Side-chain replacements in a minibinder against protein adenylyltransferase

The target was protein adenylyltransferase: MKRNLKDIHNNRYIRMSKTKSHIDIPEKKIAEFCKKWKIREFSLFGSVLREDFHPDSDIDVLVTFSEDAKHTLFDLVHMENELKEIFGREVDIVSRRGIESSRNYIRRNAIINSAEAVYAA

The starting minibinder was: MEPKEFVQEIEEDVRELIESGKLPDFISAYFLKNVLKPILRFVEERDPEKAKKVEEAYDKVFPGLTAYDPEVSAEKFFELFEEMKKAL

Structure prediction before any mutation:
Amino acid sequence: MKRNLKDIHNNRYIRMSKTKSHIDIPEKKIAEFCKKWKIREFSLFGSVLREDFHPDSDIDVLVTFSEDAKHTLFDLVHMENELKEIFGREVDIVSRRGIESSRNYIRRNAIINSAEAVYAA
Amino acid sequence: MEPKEFVQEIEEDVRELIESGKLPDFISAYFLKNVLKPILRFVEERDPEKAKKVEEAYDKVFPGLTAYDPEVSAEKFFELFEEMKKAL
């Protein structure tokens, strides 16, 4: 009981950081990917950070590109294919610039407020 | 199924969504990306050289369009379908 109470307090703080991701994060591969594609910040959001994450769930990723990046939509498709190889699951990329211009402010705020950074340049 | 036929089926699905009012007559970059991904995968799996031509068709229709541009017209989107079908 004493150990559980202390673990609960410490685990709430640590677990909020740890339970926000239900997958292994290959940090070296992610850093290499971000450098290749001119990504300043790579964050997870959505079900991968929640208890409703399933084996079939997609991984939702919020990315901030450098200001001078000029990626096409096919570049995004290639990025998602590369991330699928890295994570072993379907990946859906949302750009920060794209979501910040979204008219759906509820979705925009939910994503921005819940995203947890994995890589920052 | 042949790559041209696959693209044709997706085009028909998009047209129906627009005609039923479920999509506007302008297309978000996010929706376009999610249409292009299965097309690229299907074509690349069967004929990688034609996958390059699909990307060239995109560049022809959307010269200079970046992933940050929010919308394209439905007219340009259907022009893209036509150029992809010509390449396949």
């Amino acid at each position: 009981m004493k150990r559980n109470l202390k673990d609960i307090h410490n685990n709430r703080y640590i677990r909020m950081s740890k339970t926000k991701s239900h997958i292994d994060i290959p940090e070296k591969k992610i850093a290499e990917f971000c450098k290749k594609w001119k990504i300043r910040e790579f964050s997870l959001f959505g079900s991968v950070l929640r208890e409703d994450f399933h084996p079939d769930s997609d991984i939702d990723v919020l990315v901030t590109f450098s200001e001078d990046a000029k990626h096409t939509l096919f570049d995004l498709v290639h990025m998602e294919n590369e991330l699928k190889e890295i994570f072993g699951r379907e990946v859906d990329i949302v750009s920060r610039r794209g979501i910040e211009s979204s008219r759906n402010y509820i979705r925009r705020n939910a994503i921005i407020n819940s995203a947890e950074a994995v890589y920052a340049a | 199924m042949e790559p041209k036929e696959f693209v044709q089926e997706i085009e028909e699905d998009v047209r129906e969504l627009i005609e039923s009012g479920k999509l506007p007559d302008f297309i978000s970059a996010y929706f376009l990306k999610n249409v292009l991904k299965p097309i690229l995968r299907f074509v690349e799996e069967r004929d990688p050289e034609k996958a390059k031509k699909v990307e060239e068709a995109y560049d022809k229709v959307f010269p200079g369009l970046t992933a940050y541009d929010p919308e394209v017209s439905a007219e340009k989107f259907f022009e893209l379908f036509e150029e992809m079908k010509k390449a396949l």

All structures and binding outcomes here were predicted by computer, not measured.

The first design combined A29I, L36V and Y68F, and predicted affinity decreased. In the starting binder, Ala29 had rested on the target's Leu73, Leu36 on its Phe74, and Tyr68 on its Phe65, Ala69 and Arg97. The variant could not be placed reliably, so the cause was unclear, and the starting binder remained the running best.

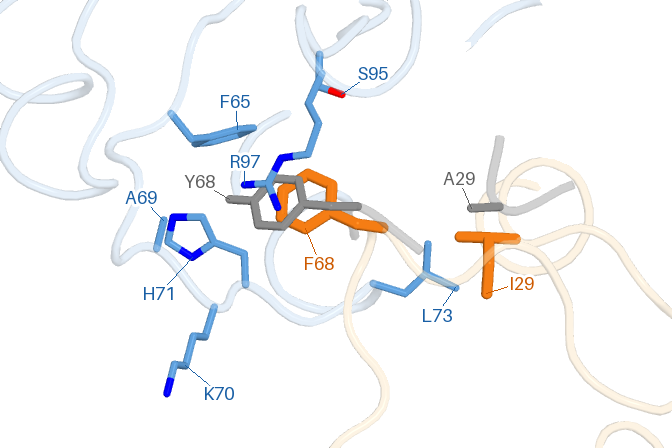
Y68F and A29I near target Phe65, Leu73 and Arg97, with old side chains gray, new ones orange and target residues blue. These views use one predicted model apiece and draw its polar contacts as dashes; some don't hold up in repeat predictions, and the text doesn't count them.

The loop replacements L65Q and A67S left predicted affinity about the same. Binder position 65 still only grazed target Thr72. Ser67 kept the backbone pairing with target His71 and added a hydrogen bond there, but binder Tyr58 lost its bond to the target's Leu73 backbone, perhaps offsetting the gain. Neither replacement was kept.

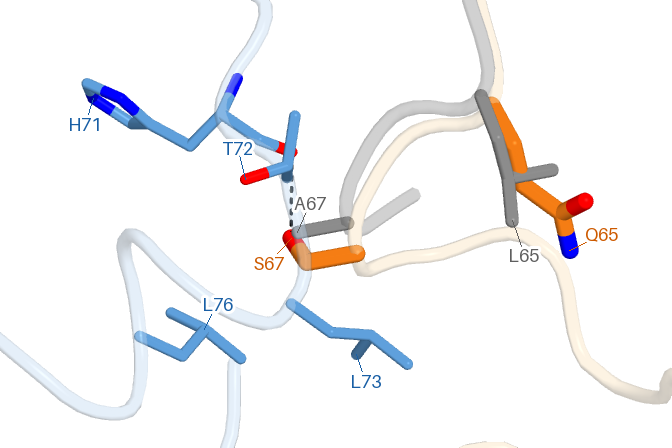
A67S and L65Q beside target His71, Thr72, Leu73 and Leu76.

Y30E with E55I was expected to make little difference, and was set aside. Glu30 traded tyrosine's hydrogen bond to target Asp92 for a salt bridge to target Arg107, while bringing like charge near that aspartate. Ile55 still lay against target Phe74 but could not hydrogen-bond to the neighbouring His78.

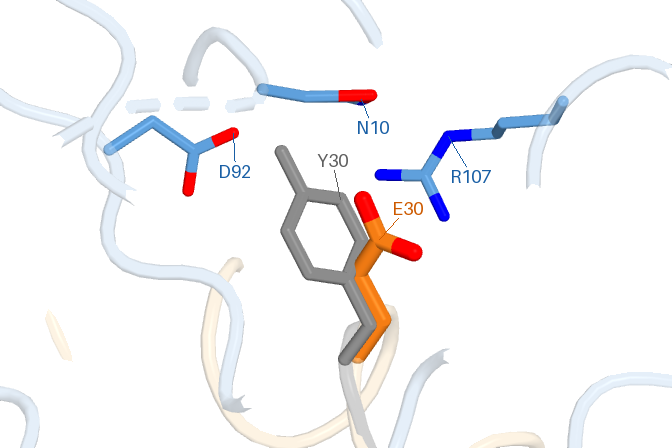
Y30E near target Asp92 and Arg107, with the old binder overlaid on the new pose.

Pairing E55F with A67S decreased predicted affinity sharply, and no dependable complex emerged. Phenylalanine could not reproduce binder Glu55's hydrogen bond to target His78. Since Ser67 and Ile55 had each been tolerated in other binders, the bulky ring was the likelier culprit, though it was not tested alone.

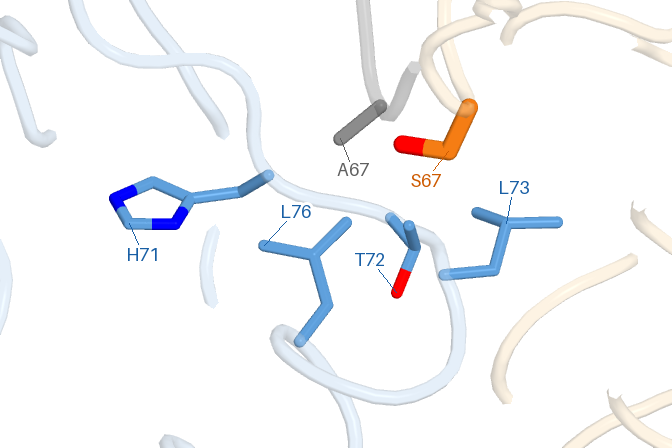
A67S beside target His71, Thr72, Leu73 and Leu76.

With L40Y and E55I, predicted affinity was essentially unchanged, and the running best stood. Both new side chains packed against target Phe74, but position 40 lost target Val77 and position 55 its bond to target His78. Elsewhere, binder Phe26 met target Arg103, while binder Tyr58 lost its hydrogen bond.

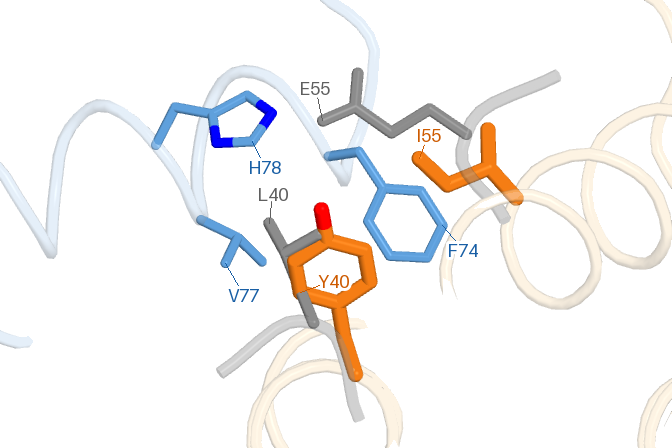
L40Y and E55I around target Phe74, Val77 and His78.

Y30E alone increased predicted affinity and became the running best. The contacts did not readily explain this: tyrosine had bonded to target Asp92, whereas glutamate found no steady partner. Added packing of binder Lys33 on target Leu73 and binder Leu40 on target His78 may have contributed. By implication, E55I had cancelled this benefit in the earlier pairing.

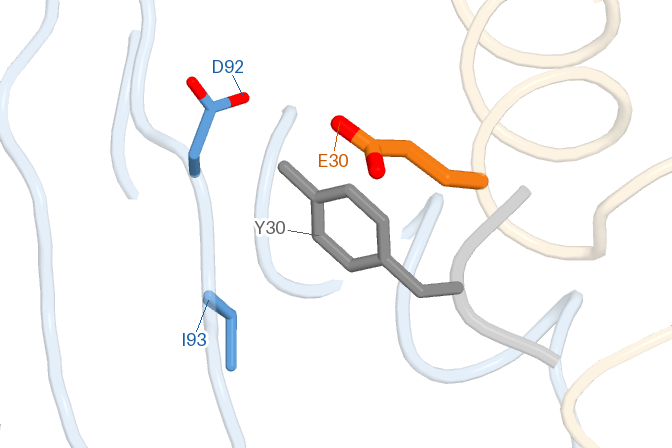
Y30E near target Asp92 and Ile93.

On that background, Y58M in the binder's third helix was expected to hurt. Methionine still reached target Phe74, but the binder's second helix lost contacts with target Leu73, His78 and Glu80. The aromatic ring may have helped seat the neighbouring helix in a way a flexible chain could not.

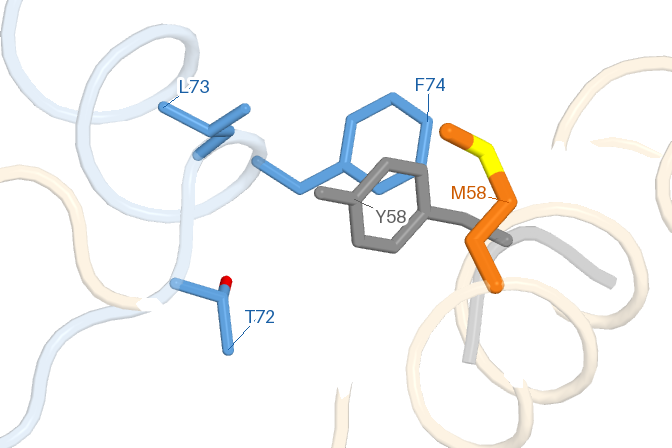
Y58M beside target Thr72, Leu73 and Phe74.

R41H, A67Q and Y68W together brought a large decrease in predicted affinity. Binder Arg41 had bonded to target Asn81 and Glu90, while binder Ala67 and Tyr68 had held the loop against target His71 and Arg97. Shortening the arginine or crowding the loop could have been responsible, but there was no trustworthy structure to distinguish them.

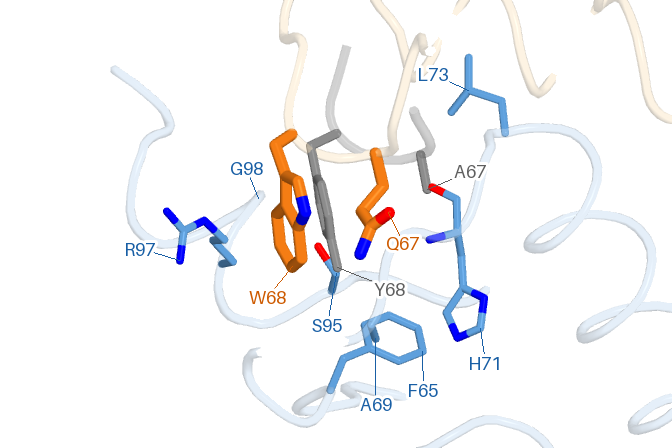
A67Q and Y68W among target Phe65, His71, Ser95 and Arg97.

The next design, K33R with R41Q, was expected to hurt badly, and its placement was uncertain. Binder Lys33 and Arg41 had formed salt bridges with target Glu80 and Glu90, respectively. Glutamine removed a positive charge, and arginine's broad head may have fitted poorly where lysine had lain along target Leu73, Leu76 and Val77.

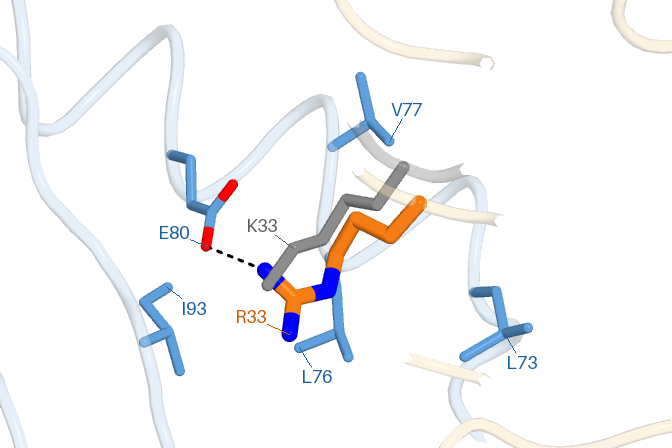
K33R among target Leu73, Leu76, Val77 and Glu80.

Combining L36M, Y58L and A67L decreased predicted affinity steeply and left no convincing binding mode. Binder Leu36 and Tyr58 had both touched target Phe74, and binder Ala67 had sat against target His71 and Leu76. All the new residues were hydrophobic, suggesting that this surface also demanded the appropriate shape.

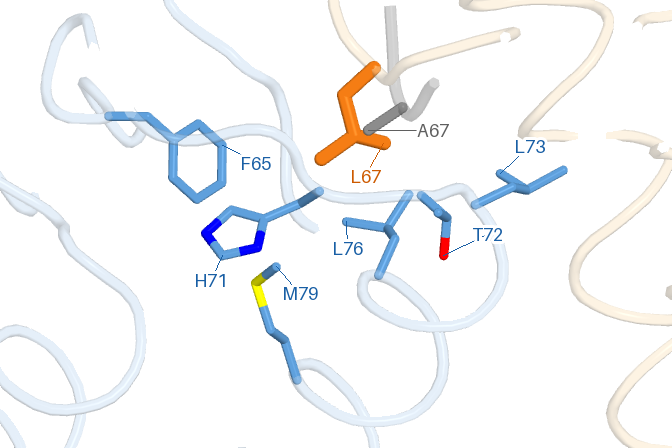
A67L among target Phe65, His71, Leu76 and Met79.

E55P with A67T was expected to hurt. Thr67 added a hydrogen bond to the target's His71 backbone and packing on its Thr72 and Leu73. Pro55, however, lost the bond to target His78 and may have distorted its own helix, while binder Leu40 slipped off target Val77 and His78.

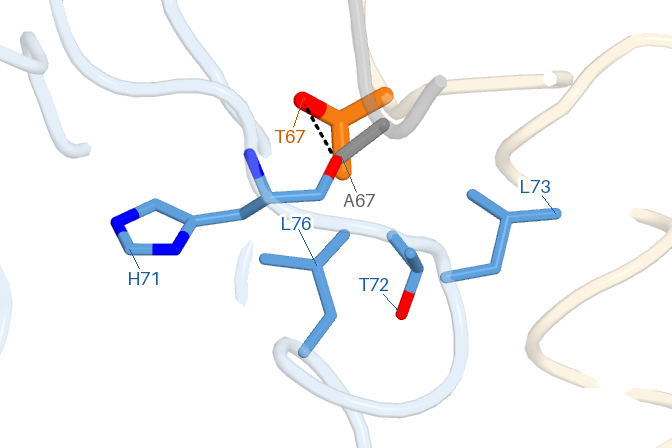
A67T near target His71, Thr72 and Leu73, with the old binder overlaid on the new pose.

R41K by itself decreased predicted affinity. Lysine preserved the charge but lost arginine's hydrogen bond to target Asn81 and salt bridge to target Glu90, while staying near the target's positive Lys84. The position apparently needed the reach and bonding geometry of the guanidinium group.

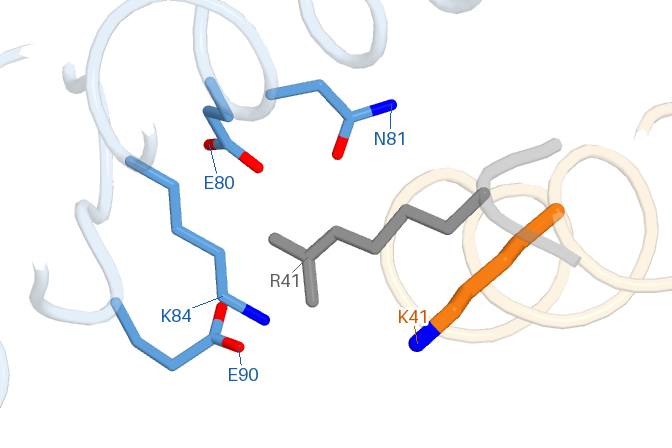
R41K near target Glu80, Asn81, Lys84 and Glu90.

After Y58F, predicted affinity decreased. The ring kept target Phe74 and gained target Leu73, which binder Lys33 lost, so packing offered no clear explanation. The missing hydroxyl may have mattered: it had bonded to the target's Leu73 backbone in the starting complex, although not in the running best.

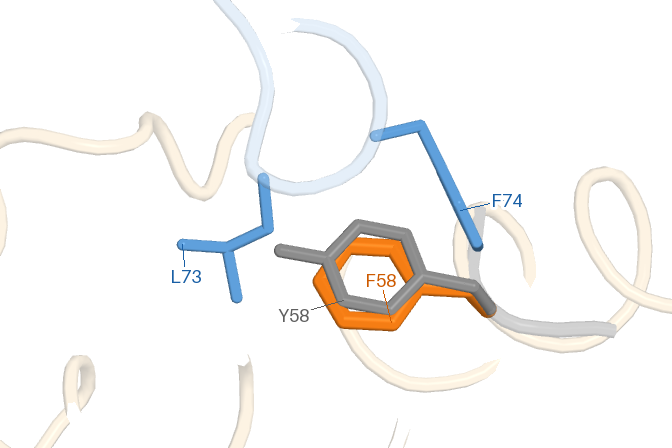
Y58F beside target Leu73 and Phe74, with the old binder overlaid on the new pose.

L40Y with V54L increased predicted affinity greatly, and both were carried forward. Tyr40 covered target Phe74, Val77 and His78 as leucine had, plausibly more fully with its broad ring. Leu54 only brushed the Phe74 that valine had packed against. Binder Lys33 regained a salt bridge to target Asp92, and binder Glu55 settled against target His78. Neither replacement could be credited separately.

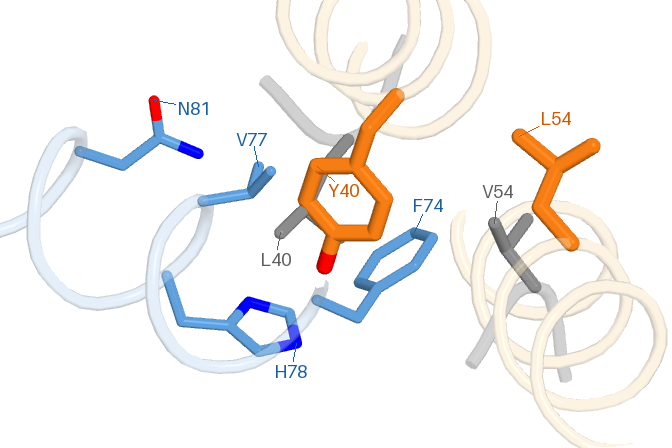
L40Y and V54L around target Phe74, Val77 and His78.

The design carrying A29M, E30F and E55D was expected to hurt considerably. Met29 retained contact with target Leu73. Phe30 gave up the salt bridge that glutamate by now made with target Arg107, and the shorter Asp55 kept its hydrogen bond to target His78 but no longer packed there. Either loss might have contributed.

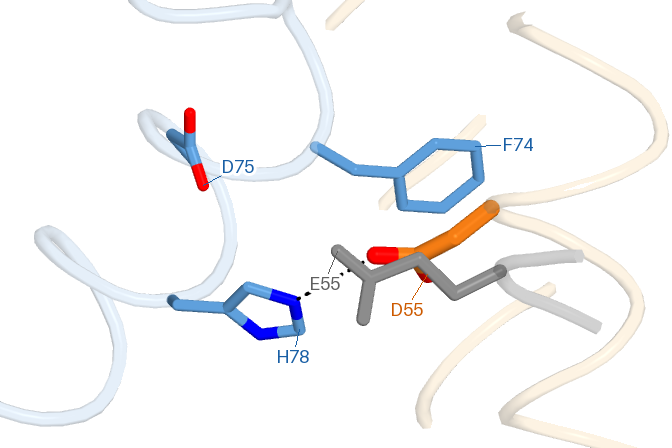
E55D beside target Phe74, Asp75 and His78.

Made on its own, E55I decreased predicted affinity. Isoleucine stayed on target Phe74 and removed a like charge near target Asp75, but forfeited both packing and hydrogen bonding with target His78. Holding that histidine seemed to be worth more than relieving the repulsion.

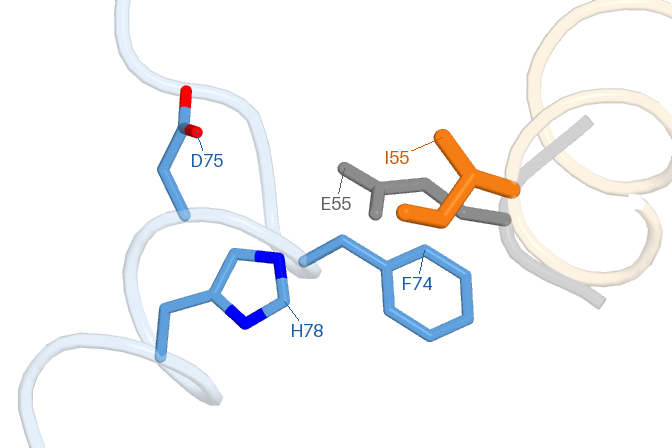
E55I beside target Phe74, Asp75 and His78.

L36E produced a large decrease in predicted affinity. Leucine had packed against target Phe74, whereas glutamate hardly reached that ring or target Val77. A carboxylate on this nonpolar patch probably paid to shed water without finding a partner in return.

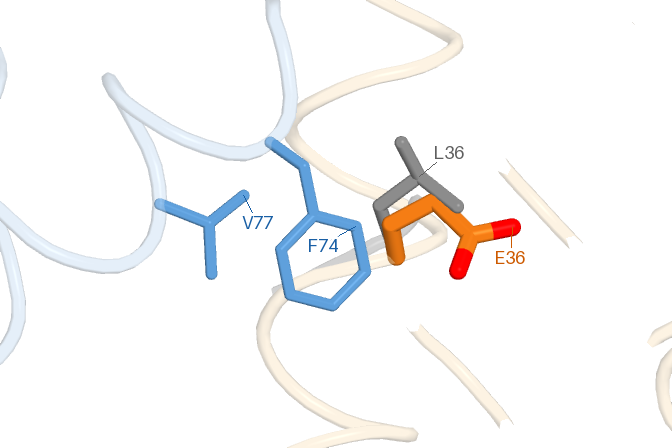
L36E facing target Phe74 and Val77.

N34H, K37R and Y68D together were expected to help, and gave the new running best. His34 hydrogen-bonded to target Asp92, which asparagine had scarcely touched. Arg37 kept the salt bridge to target Glu80, switched from the target's Glu90 to its Asp92, and bonded to its Val91 backbone. Asp68 exchanged tyrosine's contacts with target Phe65 and Ala69 for a hydrogen bond to target Ser95 and a salt bridge to target Arg97. Better polar complementarity was a plausible reason, though the individual shares were unknown.

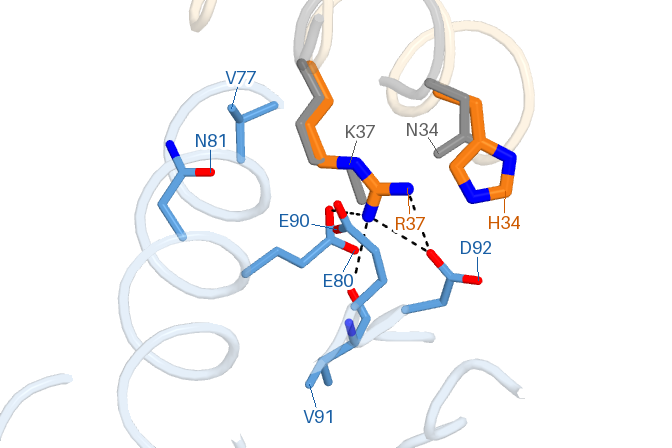
K37R and N34H near target Glu80, Glu90, Val91 and Asp92.

D13N made no appreciable difference to predicted affinity and was not kept. Neither side chain at this position in the binder's first helix made lasting contact with the target.

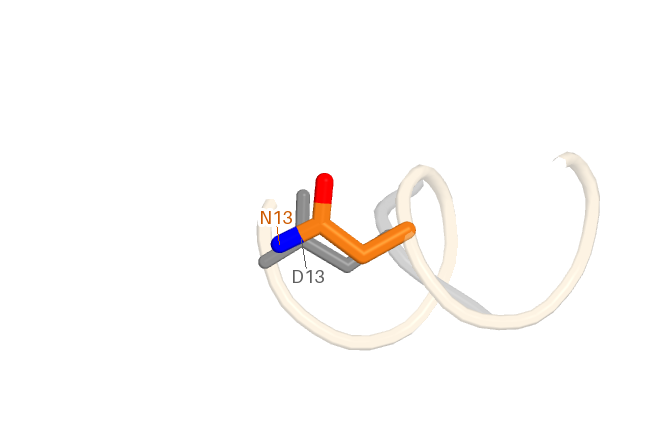
D13N, with no target residue close enough to be drawn.

The best design overall carried Y30E, N34H, K37R, L40Y, V54L and Y68D, and its predicted affinity was far above that of the starting binder, with a confidently modelled interface. Its sequence was: MEPKEFVQEIEEDVRELIESGKLPDFISAEFLKHVLRPIYRFVEERDPEKAKKLEEAYDKVFPGLTADDPEVSAEKFFELFEEMKKAL

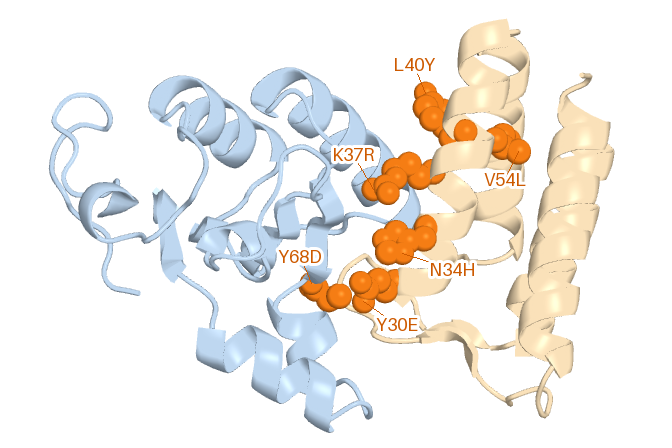
The whole final complex, with the target pale blue, the binder pale orange and side chains that differ from the start as orange spheres.

The predictions favored a binder that covered the target's Leu73, Phe74 and Val77 with well-fitted nonpolar and aromatic side chains: Ala29, Leu32, Leu36, Tyr40 and Tyr58, with Leu54 alongside. Next to this patch, they favored long basic residues at binder positions 33, 37 and 41, specifically arginine at 41, facing target Glu80, Asp92 and Glu90, with binder His34 also bonding to that aspartate. Acidic binder residues suited the other polar sites, with Glu30 at target Arg107, Glu55 at target His78 and, as part of a combined change, Asp68 at target Arg97. A small Ala67 sufficed for the binder loop's backbone pairing with target His71.

The predictions argued against a negative charge at binder position 36, lysine at 41, isoleucine at 55, and methionine or phenylalanine at 58. Larger residues at 67 and arginine at 33 also warranted caution, although they were only tried alongside other replacements.